User: The target is a Nudix hydrolase domain-containing protein from the Parcubacteria group.

Target sequence: MRDKDNMGEELQKITRVGFLIYDPHEELVLIHKRDDKEGIASRGKWDYFGGDLKSVDLSDPEYALSRELYEELGISVNKDCIKILPSIDRHKNERMYYILFPKYRTPDFRLGEGSGFIWFSFDQALSLDTDTGLKEYLRKLKDIVKP

Starting binder: MALELSPEQKEFLKRRPEMAKDVLILVEAYEKLGDDLKNDPKYRPVYERLKKAAQNPENKKVLYDLMFDVFVRDEGQEIVRQMEEVYLEALKEQ

Co-folded model of the target and the binder:
């Protein structure tokens, strides 16, 4: 029913997805460094992955997440590996996830956006230079997977 | 081995040829208009039908896999070609 879509989706309208990749065996998180190019917000800083919903996502954050995982990292994951990470207040239109995925199955990431993708321990990741919610999300994730 | 429609996807398309048609129209629409397709009077109804179908638990997984194979995988055009074959076969059997 369209009334449900207009009421529920617009009150919690999700316009982007974000995600972190976590290897539970090695206890590493995959983070990327933003491009140093002038004019890009948060340039030269570390961030989690994500992107805006596209029309082909049919307004479904899980469709968008699967697309972004493939486009940014070249991976596809089973639904059982996709976990919701509680969002933070300043990103209320973003659905945030963490993905359980072992490092040894990742392809070479030198082809992607920005200056690189690097696996960090939580301690290393929490010391990174960032002006996003990355550290807030990292603390939330750490509390979930290393209680 | 080349990416092929799964048996579940083929069965879905044969039972729901209207969705096969809608996905194929959406492929054309996205090529022409990108994200603007949902504002276009010709394509907005197609987008809205597929969006509603994606919300139905009975369709969600198979439609999710199909949309991913068509729009996200590098082999998407081959999947489109296979969908066209299944759709045309379904029409001939009527």
């Amino acid at each position: 029913m369209r009334d449900k879509d207009n009421m529920g989706e617009e009150l919690q309208k999700i316009t982007r997805v974000g995600f972190l990749i976590y290897d539970p065996h090695e206890e590493l998180v995959l983070i990327h460094k933003r491009d140093d190019k002038e004019g890009i917000a948060s340039r030269g800083k570390w961030d989690y992955f994500g992107g805006d919903l596209k029309s082909v996502d049919l307004s479904d954050p899980e469709y968008a997440l699967s697309r972004e995982l493939y486009e940014e990292l070249g991976i596809s994951v089973n639904k059982d590996c996709i976990k919701i990470l509680p969002s933070i207040d300043r990103h209320k239109n973003e659905r945030m996830y963490y993905i359980l995925f072992p490092k040894y199955r990742t392809p070479d990431f030198r082809l992607g956006e920005g200056s690189g993708f690097i696996w960090f321990s939580f301690d290393q990741a929490l010391s990174l230079d960032t002006d996003t919610g990355l550290k807030e999300y990292l603390r939330k994730l750490k509390d979930i997977v290393k209680p | 081995m080349a990416l092929e429609l799964s048996p579940e996807q083929k069965e879905f398309l044969k039972r729901r040829p209207e969705m096969a048609k809608d996905v194929l129209i959406l492929v054309e629409a996205y090529e022409k208009l990108g994200d603007d397709l949902k504002n276009d009077p010709k394509y907005r109804p197609v987008y809205e039908r597929l969006k509603k179908a994606a919300q139905n638990p009975e369709n969600k997984k198979v439609l999710y896999d199909l949309m991913f194979d068509v729009f996200v995988r590098d082999e998407g055009q081959e999947i489109v070609r296979q969908m066209e074959e299944v759709y045309l076969e379904a029409l001939k059997e009527q």

All structures and outcomes here come from prediction, not from measurement. What happens with the binder mutations Asp35→Ser and Val72→Met?

Reply: Asp35 lies against target Lys54 and hydrogen-bonds to Ser55, while Val72 rests on target Arg67 and Tyr70. This variant comes out far behind the starting design in the prediction. It has no reliable placement on the target, and either the shorter serine or the longer methionine could be responsible.

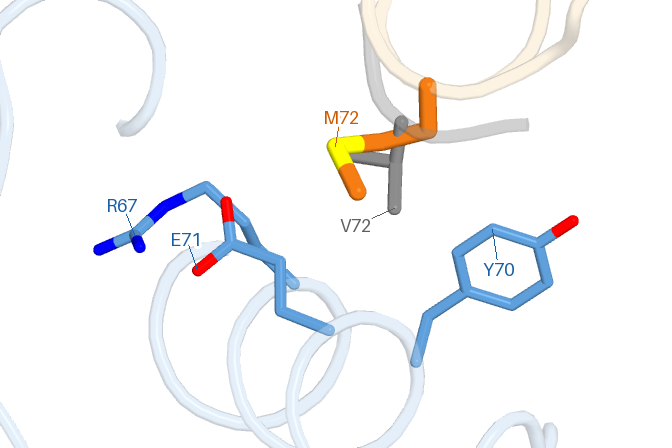
Val72→Met near target Arg67, Tyr70 and Glu71, with the old side chain gray, the new one orange and target residues blue. The close-ups each come from a single predicted structure, whose polar contacts are dashed; a bond that most other predictions lack is treated as absent in the text.

User: What about Tyr64→Asn?

Reply: Binder Tyr64 touches target Tyr63 and Ser66, with hydrogen bonds to both. The variant is a much poorer predicted binder, and its position is uncertain. Asparagine probably cannot replace the ring's broad packing surface.

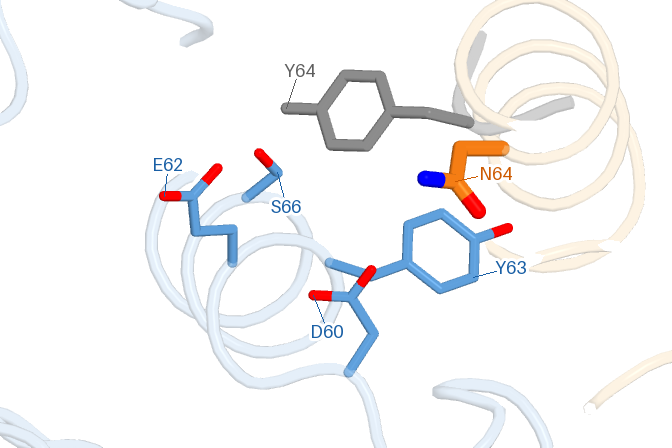
Tyr64→Asn beside target Asp60, Glu62, Tyr63 and Ser66.

User: And Tyr47→Gln with Tyr64→Gln?

Reply: Binder Tyr47 covers target Ser55 and Leu58 and hydrogen-bonds to Ser59; Tyr64 meets target Tyr63 and Ser66. The prediction puts this pair far behind, with no dependable bound arrangement. Exchanging two rings for flexible amides plausibly costs packing, though their separate effects are unknown.

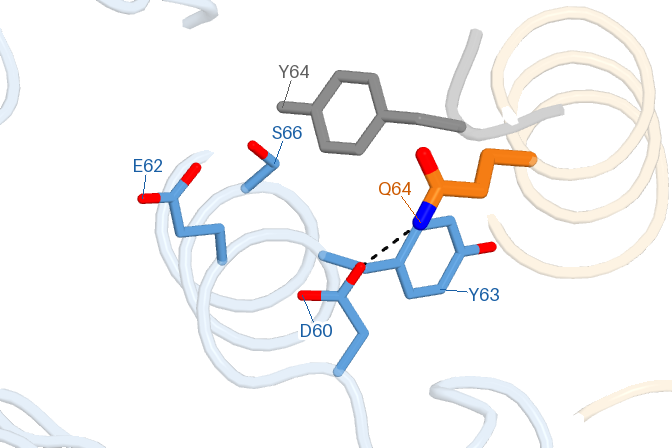
Tyr64→Gln with target Asp60, Glu62, Tyr63 and Ser66.

User: How do Asp35→Thr and Phe71→Leu fare?

Reply: Asp35 hydrogen-bonds to both the backbone and side chain of target Ser55, and Phe71 leans on target Val56. The result is a far poorer predicted binder that does not dock convincingly. Threonine may miss those bonds, or leucine may fall short of the valine.

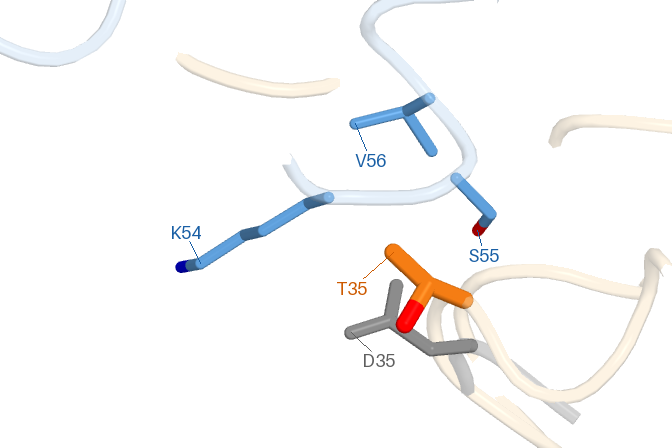
Asp35→Thr, overlaid on the earlier design's pose, near target Lys54, Ser55 and Val56.

User: What do Lys51→His and Lys52→His do?

Reply: Lys51 touches target Ser59, whereas Lys52 has no consistent partner on the target. Together the mutations come out far behind in the prediction, leaving the binding mode unresolved. Losing positive charge near target Asp57 and Asp60 is one possible cause.

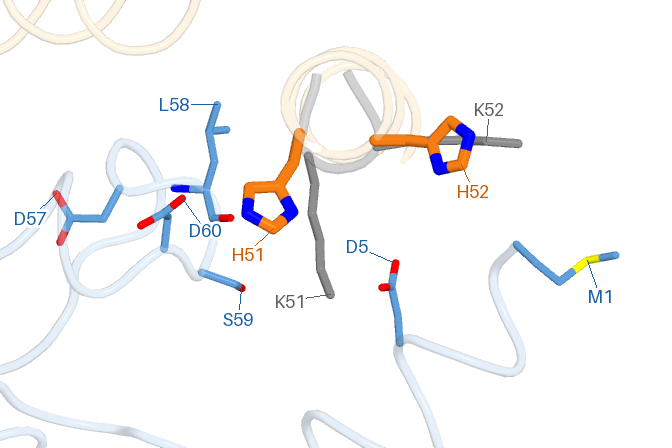
Lys51→His and Lys52→His, overlaid on the earlier pose, near target Asp57, Leu58, Ser59 and Asp60.

User: What about Asp35→Asn with Leu63→Tyr?

Reply: Binder Asp35 sits against target Lys54 and Ser55, and binder Leu63 only grazes target Tyr63. This is a much poorer predicted binder, without a trustworthy placement. Asparagine keeps aspartate's shape, so the charge may matter, but the added tyrosine could equally be crowding the interface.

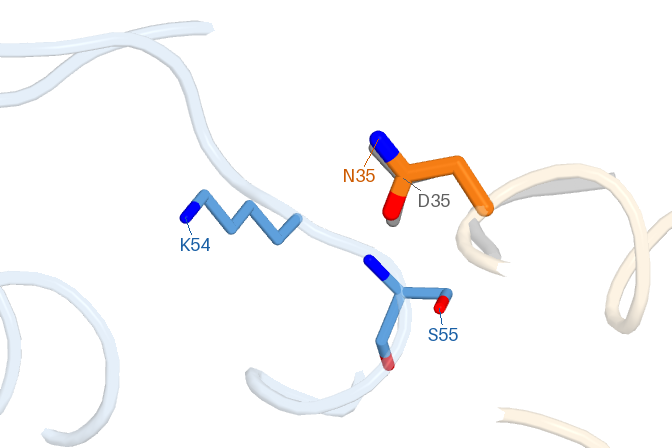
Asp35→Asn, overlaid on the earlier pose, beside target Lys54 and Ser55.

User: And Met67→Leu?

Reply: Met67, on the binder's fifth helix, contacts target Leu58 and Tyr63. The variant comes out ahead in the prediction and becomes the current lead. Leu67 keeps only the Leu58 contact, and its neighbors adjust: binder Tyr64 gains a hydrogen bond to target Asp60, while backbone bonding to target Tyr63 passes from binder Lys60 and Tyr64 to Phe68. The shorter, branched side chain may let this helix settle more favorably.

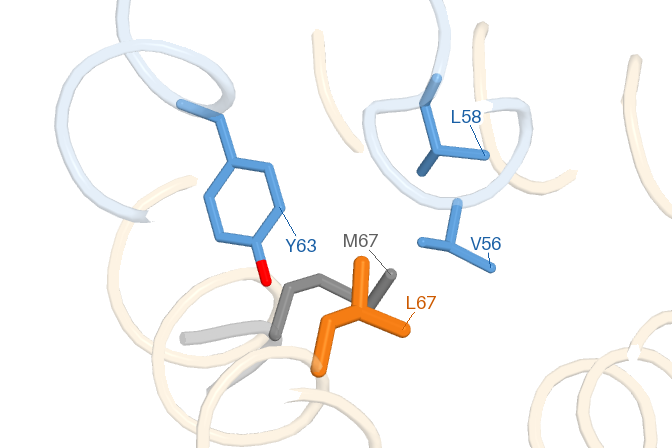
Met67→Leu among target Val56, Leu58 and Tyr63.

User: What does Tyr47→Gly do to that design?

Reply: Here Tyr47 rests on target Leu58 and hydrogen-bonds to Ser59. With glycine, the design falls far behind the current lead in the prediction. No clear docking emerges, probably because the ring and its hydroxyl are gone, and glycine may also loosen the binder's fourth helix.

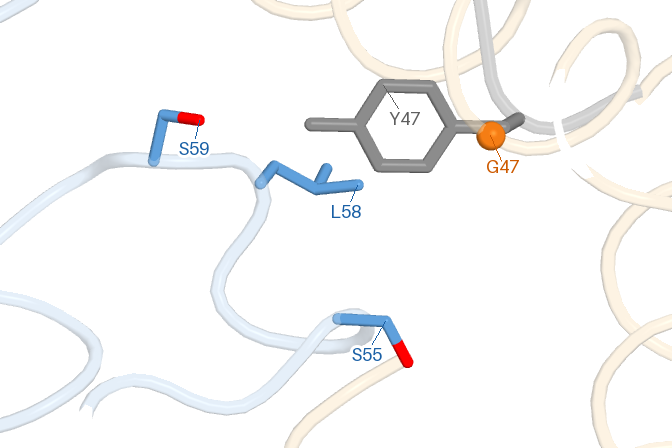
Tyr47→Gly beside target Ser55, Leu58 and Ser59.

User: How about Ala20→Gly with Tyr64→Phe?

Reply: Ala20 makes no lasting target contact; Tyr64 touches target Asp60 and Tyr63, hydrogen-bonding to the aspartate. This variant is a better predicted binder, so both mutations carry forward. Phe64 gives up that bond, keeps both packing partners and adds target Leu58, while binder Leu26 now reaches target Val56. Gly20 stays out of contact. The ring therefore seems more important than the hydroxyl, although the gain cannot be assigned to either mutation alone.

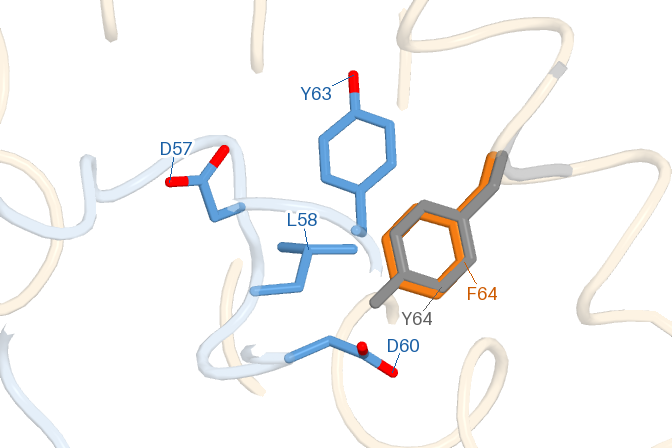
Tyr64→Phe with target Asp57, Leu58, Asp60 and Tyr63.

User: What happens with Tyr30→Gln and Leu67→Phe?

Reply: Tyr30 lies on target Val56, and Leu67 on target Leu58. In the prediction, the pair comes out far behind. Both new residues retain those partners, and Phe67 adds target Tyr63, but binder Lys51 and Phe64 lose target Leu58, and binder Leu26 loses target Val56. The new ring may displace its neighbors, or glutamine may cover the valine less well.

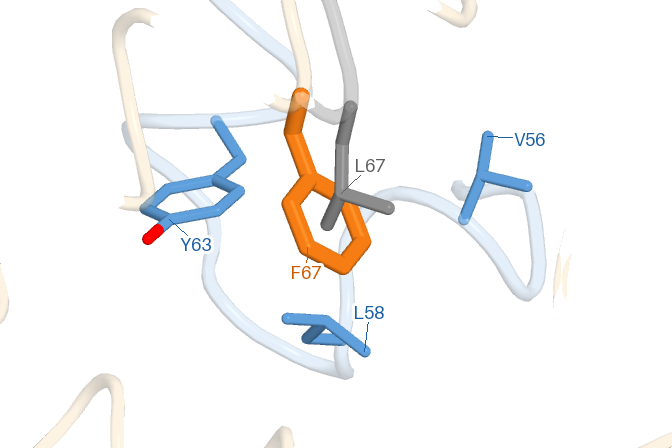
Leu67→Phe among target Val56, Leu58 and Tyr63.

User: And Phe68→Leu?

Reply: Phe68 contacts target Tyr63 and Tyr70, with a backbone hydrogen bond to the former. The mutation makes a poorer predicted binder. Leu68 preserves the backbone bond but packs against neither tyrosine, suggesting that it takes a larger, aromatic side chain to span them.

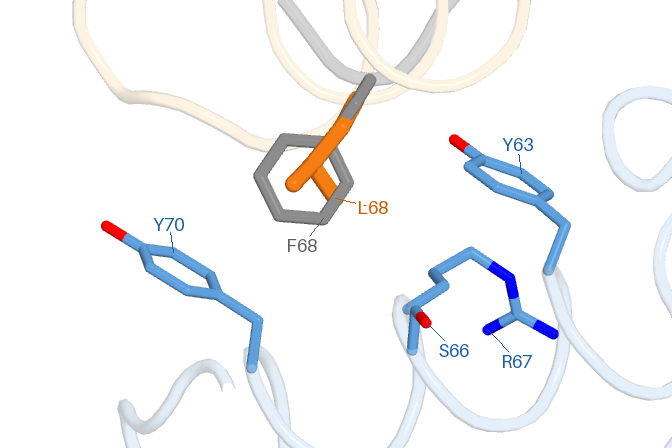
Phe68→Leu near target Tyr63, Ser66, Arg67 and Tyr70.

User: What about Gly34→Leu and Val72→Trp?

Reply: Gly34, in a binder loop, just brushes target Ser55, and Val72 meets target Arg67 and Tyr70. The variant lands far behind in the prediction, with no settled position on the target. Tryptophan may be too bulky here, or the loop may need glycine's backbone freedom.

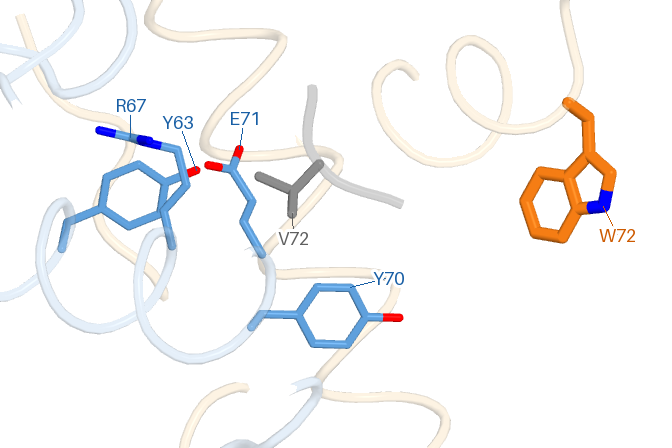
Val72→Trp, overlaid on the earlier pose, near target Tyr63, Arg67, Tyr70 and Glu71.

User: How do Lys60→Arg and Leu67→Ala compare with the current lead?

Reply: Binder Lys60 forms a salt bridge with target Asp60, and Leu67 touches target Leu58. They give a much poorer predicted binder. Arg60 bridges to both target Asp60 and Glu62, yet Ala67 touches target Tyr63 instead of Leu58, and binder Phe64 also loses that leucine. The extra charge pairing apparently cannot make up for the lost hydrophobic packing.

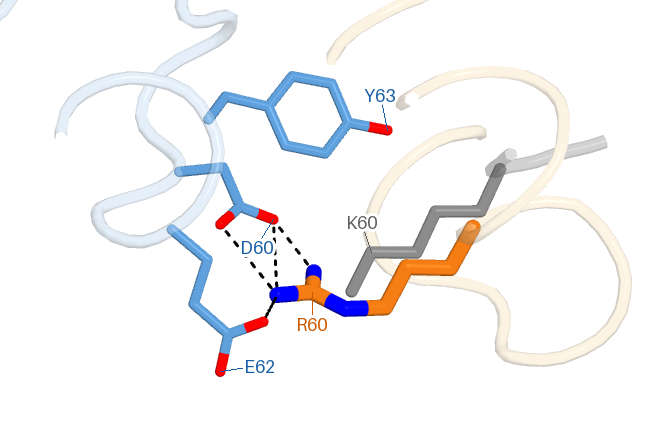
Lys60→Arg beside target Asp60, Glu62 and Tyr63.

User: What about Tyr47→Phe with Leu67→Asn?

Reply: Both original residues contact target Leu58, and Tyr47 also touches target Ser55 and hydrogen-bonds to Ser59. The prediction places this variant far behind and offers no credible complex. Phenylalanine lacks the bonding hydroxyl, and asparagine is short and polar beside a leucine; either could account for the drop.

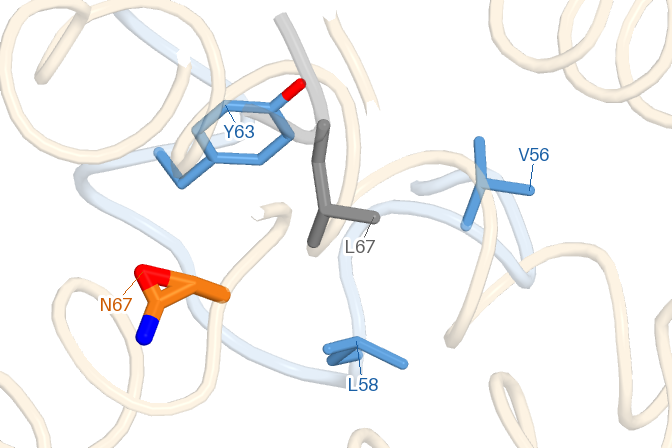
Leu67→Asn, overlaid on the earlier pose, among target Val56, Leu58 and Tyr63.

User: And Leu26→Trp with Phe64→Ala?

Reply: Leu26 sits against target Val56, while Phe64 spans target Leu58, Asp60 and Tyr63. A far poorer predicted binder results, and its contacts cannot be read reliably. That fits the earlier losses when binder position 64 has no ring, though tryptophan's bulk may contribute.

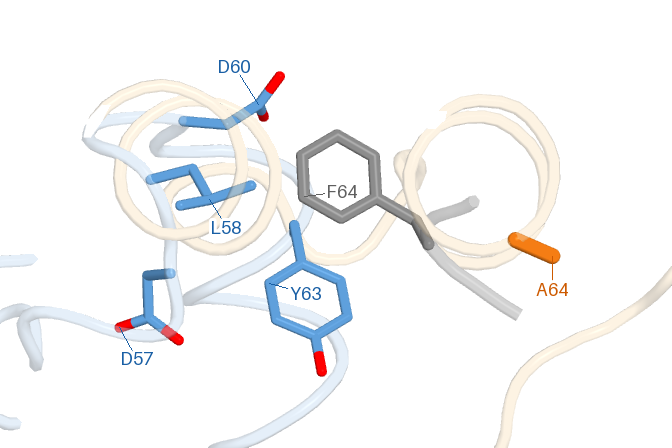
Phe64→Ala, overlaid on the earlier pose, near target Asp57, Leu58, Asp60 and Tyr63.

User: What do Lys38→Val and Leu67→Arg do?

Reply: Lys38 rests on target Ser55, and Leu67 on target Leu58. This variant comes out ahead in the prediction and becomes the current lead. Binder Arg67 lies along target Leu58 and Tyr63, hydrogen-bonds to the backbone of target Val56 and Asp57, and bonds through its own backbone to target Tyr63. Val38 hardly reaches target Ser55. Binder Phe64 and Phe68 both gain target Ser66, though Phe64 leaves target Leu58 and Asp60, and binder Lys60 loses its salt bridge.

Arginine plausibly suits this spot because its long carbon stem supplies packing while its tip reaches backbone oxygens. The valine's share of the gain is not isolated.

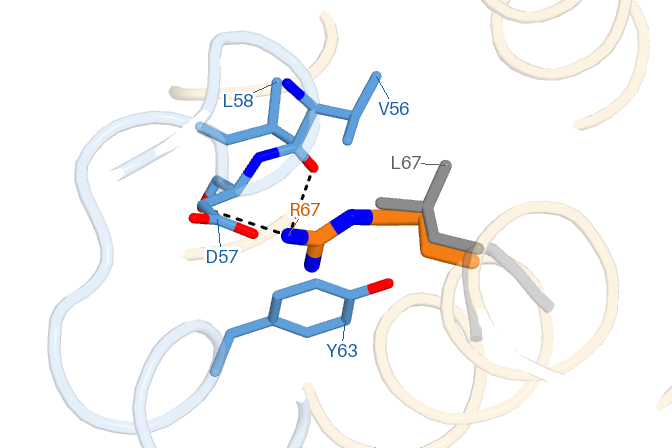
Leu67→Arg with target Val56, Asp57, Leu58 and Tyr63.

User: How about Leu26→Ile and Leu50→Ser?

Reply: Leu26 contacts target Val56, and Leu50 contacts target Leu58. The variant is a poorer predicted binder than the current lead. Ile26 has no stable target contact and Ser50 only skims Leu58, so thinner coverage of these two hydrophobic target residues is the likely cause.

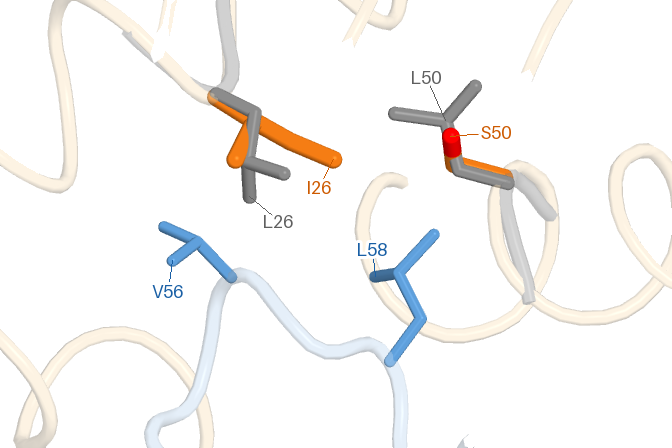
Leu26→Ile and Leu50→Ser beside target Val56 and Leu58.

User: Which design is best overall, and what does this target want?

Reply: The best carries Ala20→Gly, Lys38→Val, Tyr64→Phe and Met67→Arg, the last by way of leucine. It is a far better predicted binder than the start, with a confidently modelled interface.

Final binder: MALELSPEQKEFLKRRPEMGKDVLILVEAYEKLGDDLVNDPKYRPVYERLKKAAQNPENKKVLFDLRFDVFVRDEGQEIVRQMEEVYLEALKEQ

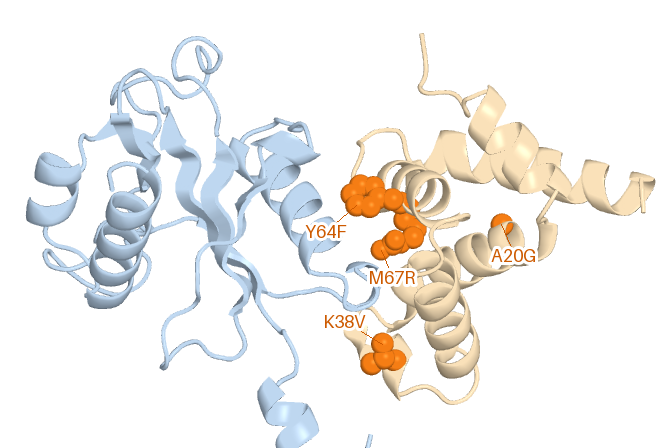
The final complex, with the target pale blue, the binder pale orange and side chains that differ from the start as orange spheres.

The predictions favor a binder that covers target Val56, Leu58, Tyr63 and Tyr70. On the binder's fifth helix, that means aromatic rings at 64 and 68, with no hydroxyl needed at 64. At binder position 67, leucine improves on methionine, and the best design has arginine, which combines packing with hydrogen bonds to the target backbone. Phenylalanine, alanine and asparagine there all come out far behind, each alongside another mutation.

The favored design also keeps binder Tyr47 and Leu50 against target Leu58, binder Leu26, Tyr30 and Phe71 around target Val56, binder Asp35 bonded to target Ser55, and a compact Val72 on the binder beside target Tyr70. Of these, only Tyr47 is changed alone, so the other preferences are less certain. The predictions argue against removing interface rings, shrinking the side chains around target Leu58 and, more tentatively, adding bulk at binder positions 26, 34 and 72.